# Nanobody variants against putative ribonuclease P protein subunit p14

The target is putative ribonuclease P protein subunit p14 from Stichopus japonicus, possibly a single domain of it.

Target sequence: MEGEFERIVLKSPQYHYMMVQLDLFGAKANFDSDLFKNLIMKALKGLHGDVGGSISVDIIRFEKKSLKSILRVPSIGLVKVWSALTLYSSHNDKPCHFKVSKVSPHLPSLSVNSRDFTSELLLEKV

Starting nanobody (VHH), numbered sequentially along the chain: EVQLVESGGGVVQPGGSLRLSCVASRIILSIHLMAWYRQTPGNQRDWLATIDIFDKLYYADSVKGRFTVSRDNAKNTVYLQMNSLRPEDTALYYCRDVYSDYWGQGTLVTVSS

Predicted structure:
Amino acid sequence: MEGEFERIVLKSPQYHYMMVQLDLFGAKANFDSDLFKNLIMKALKGLHGDVGGSISVDIIRFEKKSLKSILRVPSIGLVKVWSALTLYSSHNDKPCHFKVSKVSPHLPSLSVNSRDFTSELLLEKV
Amino acid sequence: EVQLVESGGGVVQPGGSLRLSCVASRIILSIHLMAWYRQTPGNQRDWLATIDIFDKLYYADSVKGRFTVSRDNAKNTVYLQMNSLRPEDTALYYCRDVYSDYWGQGTLVTVSS
């Protein structure tokens, strides 16, 4: 399709990327990426029902020791994913919290905070 | 600009009690996930208790049965009632709004004879 009107329409990004860390309040757990994703999908279904459960959330990176991750979510589902993660507070009767530290339509959008520079490089390798 | 102010710390004898307060501004505490932590010199902050937006309460094993977290929505305040205090409870105590990841400045509790 080559209409001039389409060229002046601002393109909406298809995906957003979310930097997310699961805080277990000091509890030790052996989370792999599958369990981490299952928890995310549980949060989505719990808040938004089957609509939330149908959102395609991809884990692009996952660091097992820190429980830091980068998620790719469809932009149309971003608000539902963000709200579900923020409000989710309990797993197996233990407190938990998904801390969303950054949301961007671009994966290279990294913090340049010098204190966190090494941690951000390690996150890219998960 | 979330602001959290802890108070109620002080010096108390072993077996004594204190109630800590955390007053918030710029947030409505009843719709936030609030937690209490403590820190001794040279160590990381240790989680103690959490109250969620449904008023469910969670406690670390080290304080379960001795400490109680509660909320007064009219005063926009979260409390930590500390009973049967021990010398190892001596620490700087912080409240945290988990949603904003904001921490207060802390209030010092010293348990000593």

All structures and binding effects described here are computed, and none has been confirmed by experiment.

## Y99H

With Y99H in place, the binder is predicted to fall far short of the template, the best design so far and at this point the starting sequence. Binder Y99, in CDR3, lies against the target's helical residues T86 and L87 and its strand residue H97. The histidine variant cannot be placed reliably on the target. Histidine is smaller and more polar than tyrosine, so it probably covers this patch less well.

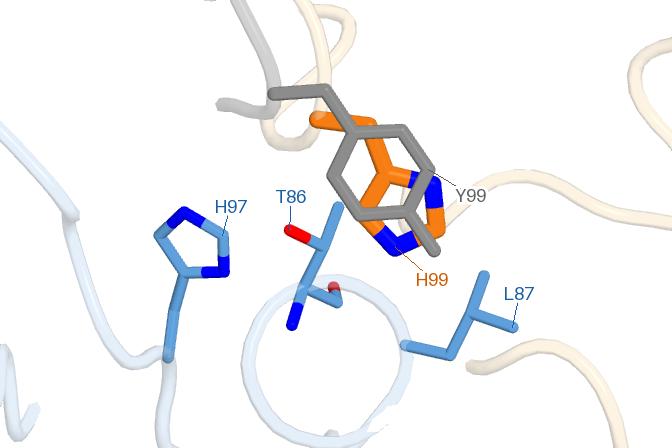
Y99H beside target T86, L87 and H97, with the old side chain gray, the new one orange and target residues blue. Here and below, any dashes link polar atoms that lie close in one sampled model; a bond that most other predictions lack is treated as absent in the text.

## D101E

Predicted affinity for the D101E variant stays about the same. Binder D101, in CDR3, forms a salt bridge with target K99, whereas the longer glutamate keeps the charge but simply rests against the lysine. The salt bridge therefore seems to contribute little, and the template retains aspartate.

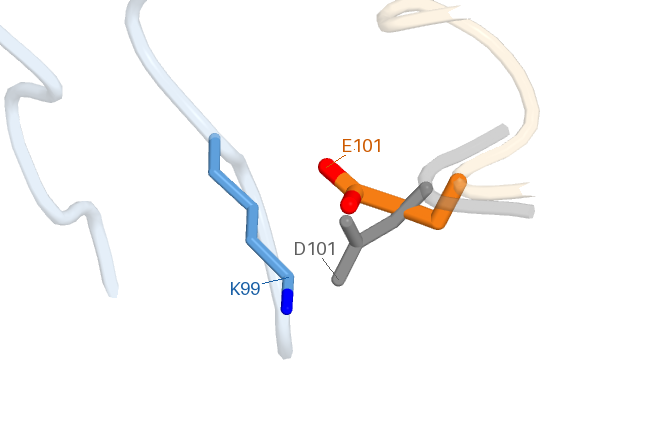
D101E beside target K99.

## L33N/Y58D

As far as binding the target goes, L33N/Y58D is predicted to be highly detrimental. In the template, CDR1 residue L33 touches target S89 and H97, and CDR2 residue Y58 lies along the target loop at S90, D93, K94 and P95. The variant has no dependable binding pose. Both mutations trade nonpolar surface for a small polar group, and aspartate could also repel target D93, but their effects cannot be separated.

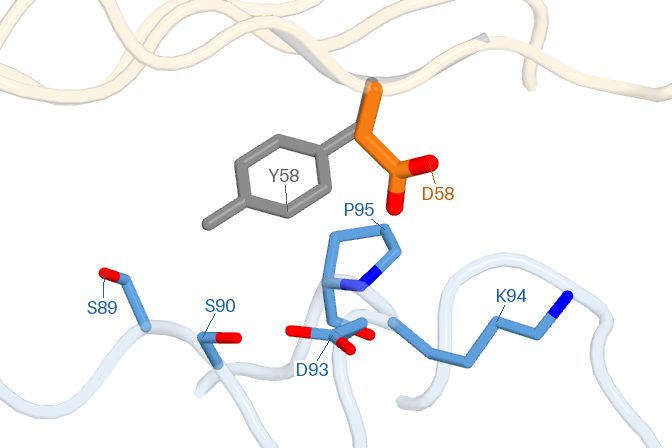
Y58D near target S89, S90, D93, K94 and P95, with the variant superposed on the template's pose.

## T50L/R96T

With T50L/R96T in place, the modelled binder roughly matches the template, which is kept. Binder T50, in CDR2, only grazes target F25, while leucine packs against the ring. In CDR3, R96 forms a salt bridge with target D23, and threonine makes no lasting contact. Better hydrophobic packing may offset the lost ion pair, or neither change may matter much.

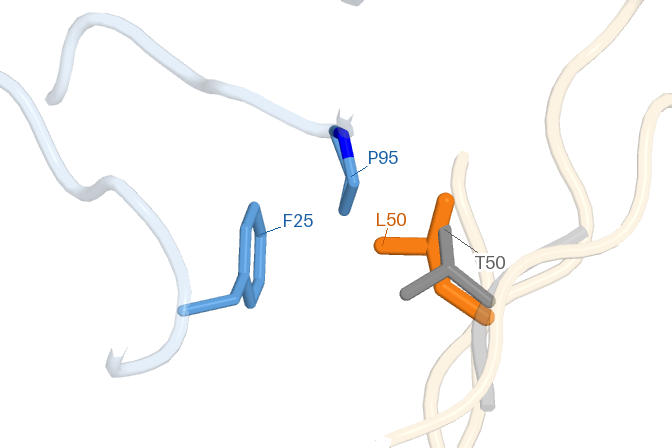
T50L beside target F25 and P95.

## L33A/Y99H

Predicted affinity for the L33A/Y99H variant drops steeply, and its position on the target is uncertain. Alanine removes most of the side chain with which binder L33 meets target S89 and H97, and histidine replaces the tyrosine lying on T86, L87 and H97. Since Y99H alone already causes a large predicted loss, this pair says little about alanine at position 33.

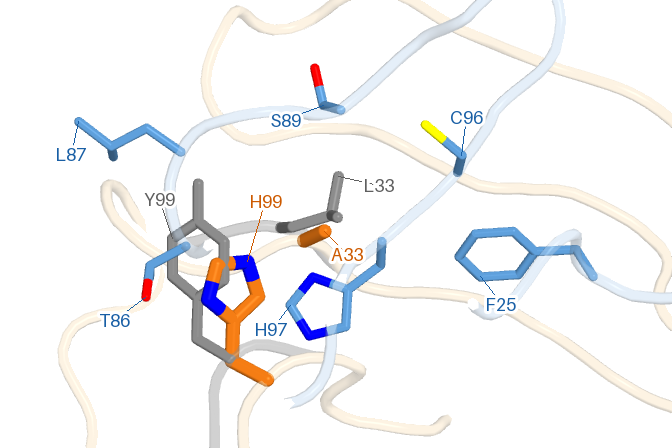
L33A and Y99H among target F25, T86, L87, S89, C96 and H97.

## L33H/D101Y

For target binding, L33H/D101Y is computed to be very unfavorable, with no trustworthy pose. A rigid, polar ring replaces the binder leucine that fits against target S89 and H97, and tyrosine removes the charge that pairs with target K99. The earlier tolerance of a lost salt bridge at position 101 points toward L33H, although the bulk of the new tyrosine could also be responsible.

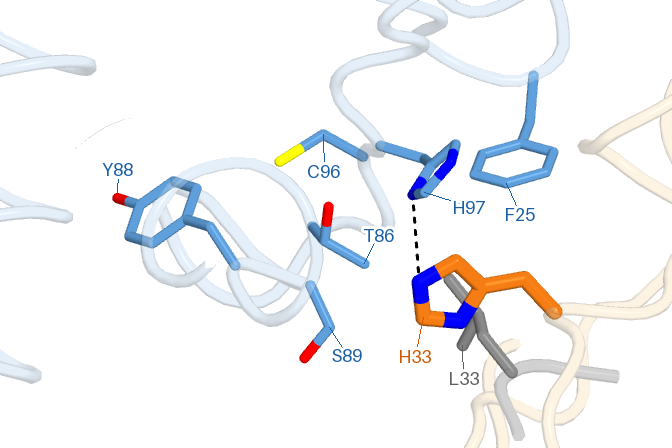
L33H among target F25, T86, Y88, S89, C96 and H97.

## A35E/D52P

With A35E/D52P in place, the binder appears in the prediction to underperform the template by a wide margin. Binder A35, in CDR1, just reaches target F25, and D52, in CDR2, hydrogen-bonds to target S89. The variant finds no convincing pose. Glutamate would bring a charge next to a hydrophobic ring, while proline would remove the hydrogen bond and constrain the backbone, so either could account for the loss.

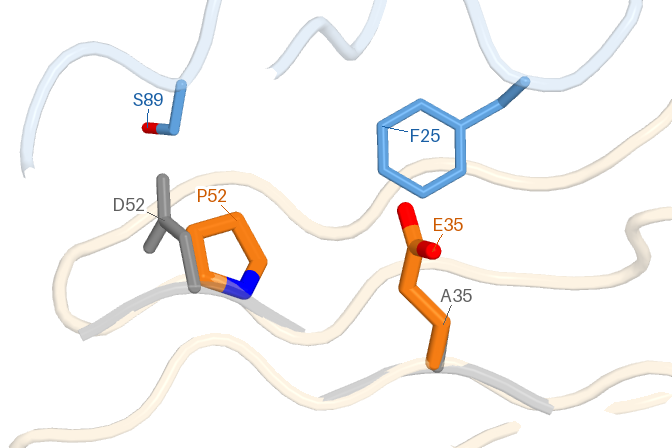
A35E and D52P near target F25 and S89, with the variant superposed on the template's pose.

## S30G

Predicted affinity for the S30G variant is essentially unchanged. Neither serine nor glycine at this CDR1 position makes a persistent contact with the target, which is consistent with the neutral result. The template keeps serine.

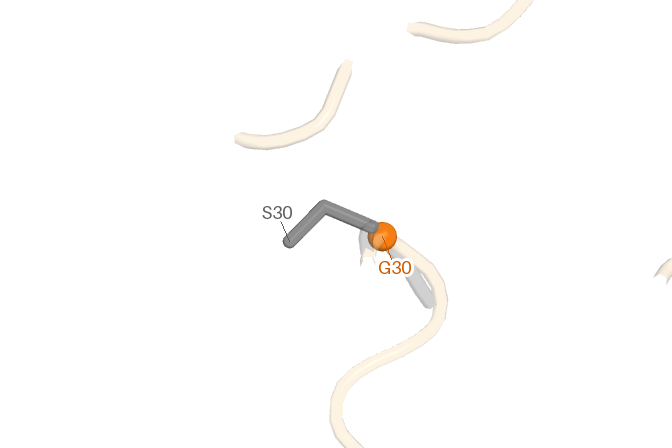
S30G, with no target residue close enough to be drawn.

## H32R/D55G

As far as predicted binding goes, H32R/D55G is beneficial, and the variant becomes the template. Binder positions 32 in CDR1 and 55 in CDR2 have no stable contact with the target before or after mutation, so the contacts do not explain the gain. The pair makes the binder more positive, and glycine may ease a turn in CDR2, but these remain conjectures and neither mutation can be credited alone.

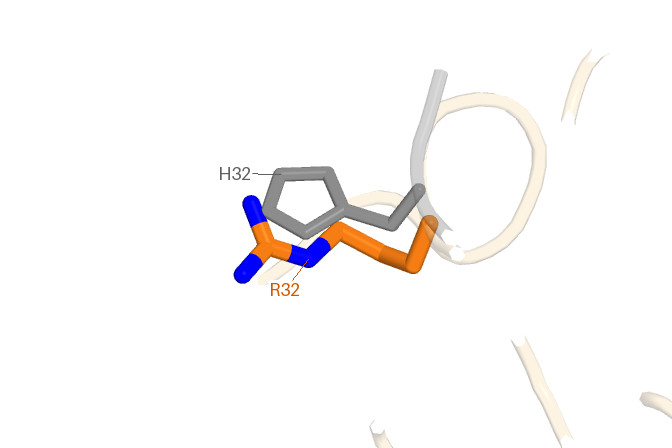
H32R, with no target residue close enough to be drawn.

## V98A

With V98A in place, the binder is expected to perform about as well as the template. Binder V98, in CDR3, sits against target F25 and H97. Alanine keeps these contacts and adds a backbone hydrogen bond to H97, while binder L33 and A35 now pack against F25. The neighbors may thus compensate for the smaller side chain. The mutation is not carried forward.

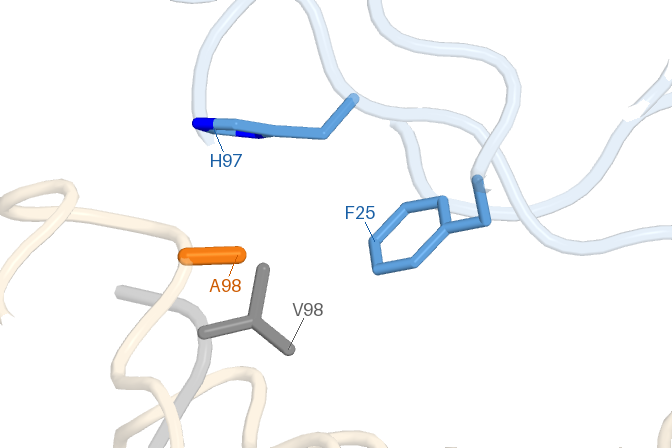
V98A beside target F25 and H97.

## Y58R/Y99S

Predicted affinity for the Y58R/Y99S variant falls sharply, and no reliable complex is obtained. In the current template, binder Y58 covers target S90, D93, K94 and P95, and binder Y99 leans on target H97. Arginine could in principle pair with D93, but it also brings positive charge near K94, and serine is probably too short to replace a tyrosine ring. The loss cannot be assigned to one site.

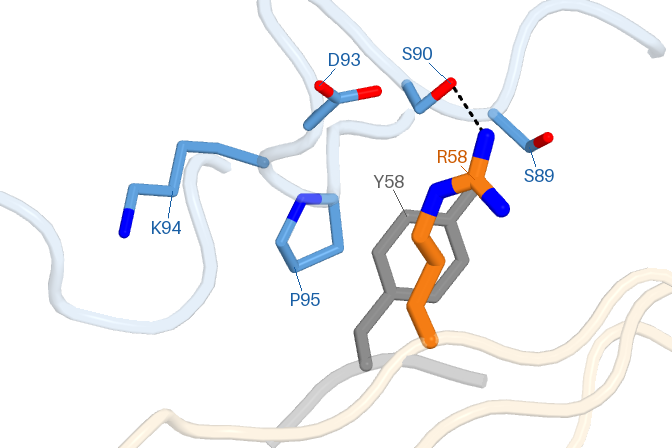
Y58R beside target S89, S90, D93, K94 and P95.

## Y58W

In terms of target binding, Y58W is predicted to be beneficial, and it enters the template. Like tyrosine, tryptophan lies against target S90, K94 and P95. It also reaches S89, and its contact with D93 changes from packing to a hydrogen bond with the backbone. The indole offers a broad nonpolar face and an NH donor, which plausibly suit this loop.

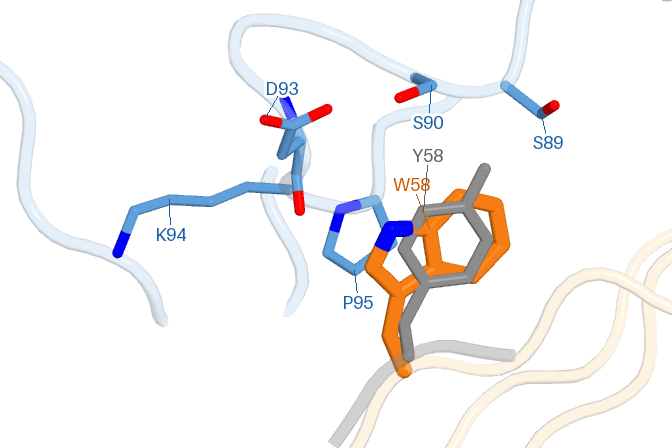
Y58W beside target S89, S90, D93, K94 and P95.

## I31L/W58L

With I31L/W58L in place, the binder is predicted to outbind the template by a large margin, and both mutations are carried forward. Position 31, in CDR1, makes no sustained target contact as either residue. Binder L58 packs against target S90, D93 and P95, giving up the tryptophan's hydrogen bond and its contacts with S89 and K94.

Elsewhere, binder L33 and D52 gain packing against target S89 and binder T50 against F25, while the salt bridge from binder D101 to target K99 disappears. A compact hydrophobic residue at 58 may let its neighbors settle closer, though I31L could also contribute by reshaping CDR1.

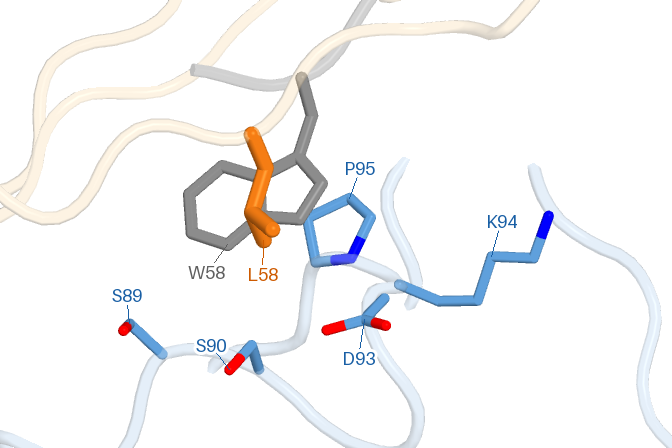
W58L beside target S89, S90, D93, K94 and P95.

## K56R/Y99Q

Predicted affinity for the K56R/Y99Q variant goes down markedly. Binder K56, in CDR2, hydrogen-bonds to target S90, whereas arginine only brushes S89 and S90. Binder Y99 packs against target T86 and H97, which glutamine scarcely reaches. Preserving the charge evidently does not preserve the hydrogen bond, and a flexible amide seems a poor substitute for the ring. Both changes may contribute.

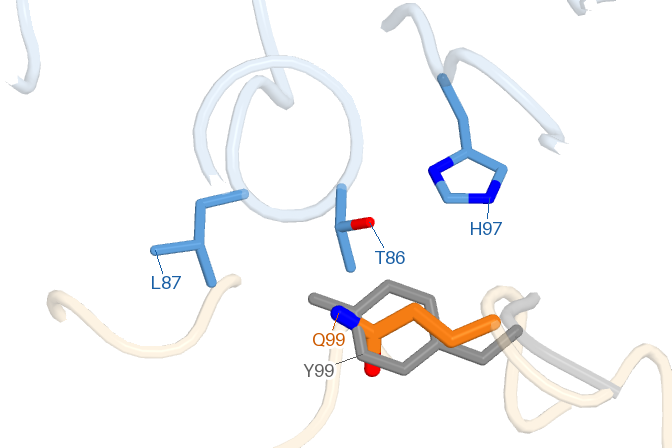
Y99Q beside target T86, L87 and H97.

## R32H/L33A

As far as binding goes, R32H/L33A is computed to be strongly detrimental. Binder position 32 returns to histidine and still has no lasting target contact. Alanine at 33 loses the leucine's contacts with target S89 and H97, and binder T50 no longer packs against F25. The missing leucine is the more visible explanation, but the reversion also undoes part of an earlier favorable pair.

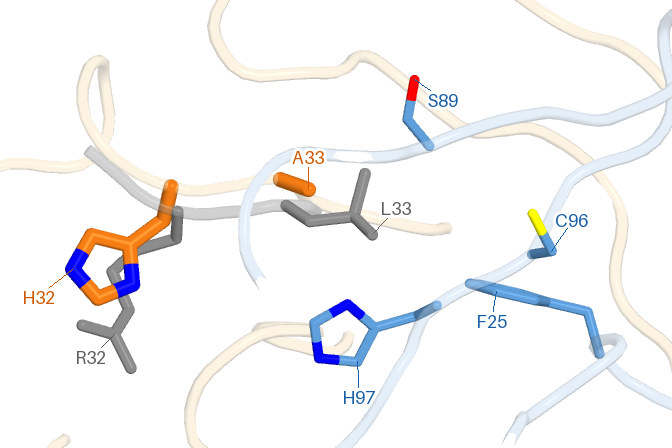
R32H and L33A, shown with target F25, S89, C96 and H97.

## L58H/R96K

With L58H/R96K in place, the binder is expected to underperform the template severely, and its pose becomes unreliable. Histidine puts a polar ring where binder L58 meets target S90, D93 and P95. Lysine keeps the charge of binder R96 but lacks the guanidinium group that pairs with target D23. Because T50L/R96T tolerated losing that salt bridge, L58H is the likelier cause, although it is not tested alone.

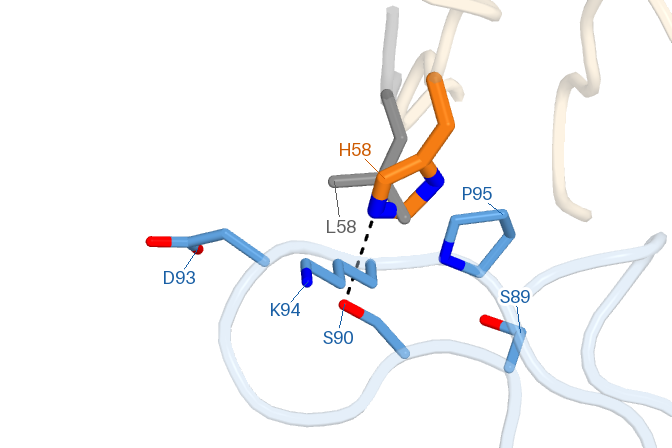
L58H beside target S89, S90, D93, K94 and P95.

## D52Q/I53R

Predicted affinity for the D52Q/I53R variant is much lower. Binder Q52 retains the aspartate's packing and hydrogen bond with target S89 and adds a bond to its backbone. At CDR2 position 53, arginine touches target L87 as isoleucine does. Binder K56 gains a salt bridge with target D93, and binder L58 shifts from S90 to K94. These contacts do not readily explain so large a loss, though placing a charge beside hydrophobic L87 may be costly.

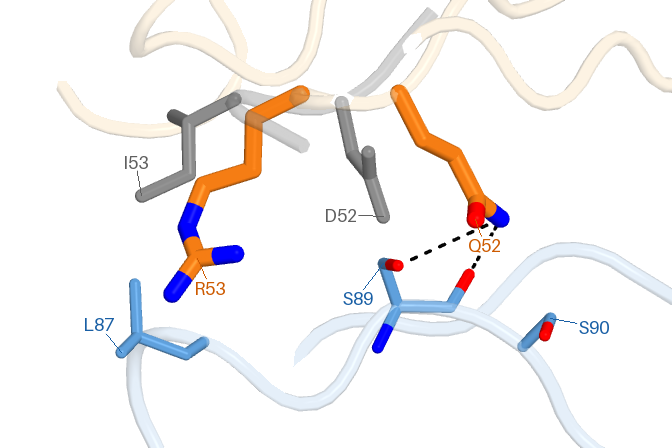
D52Q and I53R beside target L87, S89 and S90.

## L33V/Y99K

For binding to the target, L33V/Y99K is predicted to be very detrimental. Binder L33 packs against target S89 and H97, but the shorter valine only skims F25 and H97. Lysine at binder position 99 gives up the tyrosine's contacts with target T86 and H97 and merely grazes the target's own K99, a like charge. Weakened packing on both sides of the H97 contact probably underlies the loss.

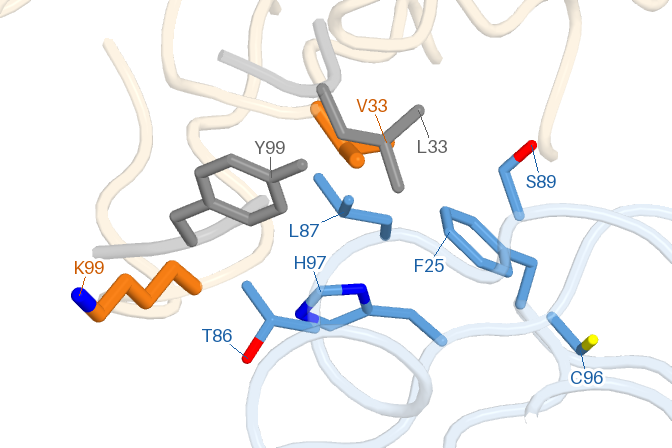
L33V and Y99K among target F25, T86, L87, S89, C96 and H97.

## Final design

The best design overall is the I31L/W58L variant, which carries I31L/H32R/D55G/Y58L relative to the starting nanobody. Its predicted binding is far better than that of the start, and its interface is modelled with confidence.

Final sequence: EVQLVESGGGVVQPGGSLRLSCVASRIILSLRLMAWYRQTPGNQRDWLATIDIFGKLLYADSVKGRFTVSRDNAKNTVYLQMNSLRPEDTALYYCRDVYSDYWGQGTLVTVSS

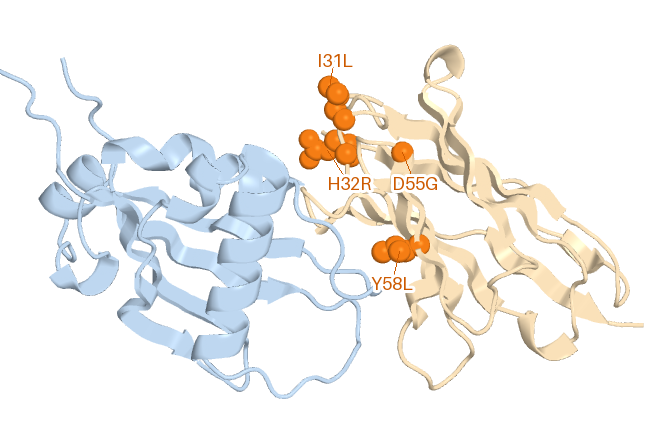
The final complex, with the target pale blue, the binder pale orange and the side chains that differ from the start as orange spheres.

## What the target wants from a binder

The predictions favor nonpolar packing around target F25, H97 and the stretch from T86 to P95. Tyrosine is preferred at binder position 99, against T86 and H97, and leucine at 33, against S89 and H97. Every variant altering either does much worse, although only Y99H is tested alone. Position 58 favors a hydrophobic side chain against S90, D93 and P95: tryptophan improves on tyrosine, and leucine, together with I31L, does best.

Binder W47 in the framework, T50 and V98 cover target F25, with alanine tolerated at 98, and binder I53 meets target L87. Binder D52 and K56 supply hydrogen bonds to target S89 and S90. The salt bridge to target K99 appears dispensable, and the one from binder R96 to target D23 can be lost when T50L accompanies the change. L31, R32 and G55 are worth retaining, although they make no steady contact and their individual roles are unresolved.

The predictions argue against shortened, charged or more polar side chains at binder positions 33 and 99, and against aspartate, arginine or histidine at 58. With the same caveat that these come from paired mutations, they discourage charge beside target F25 or L87 and proline at binder position 52. Extra hydrogen bonds or salt bridges do not by themselves improve predicted binding.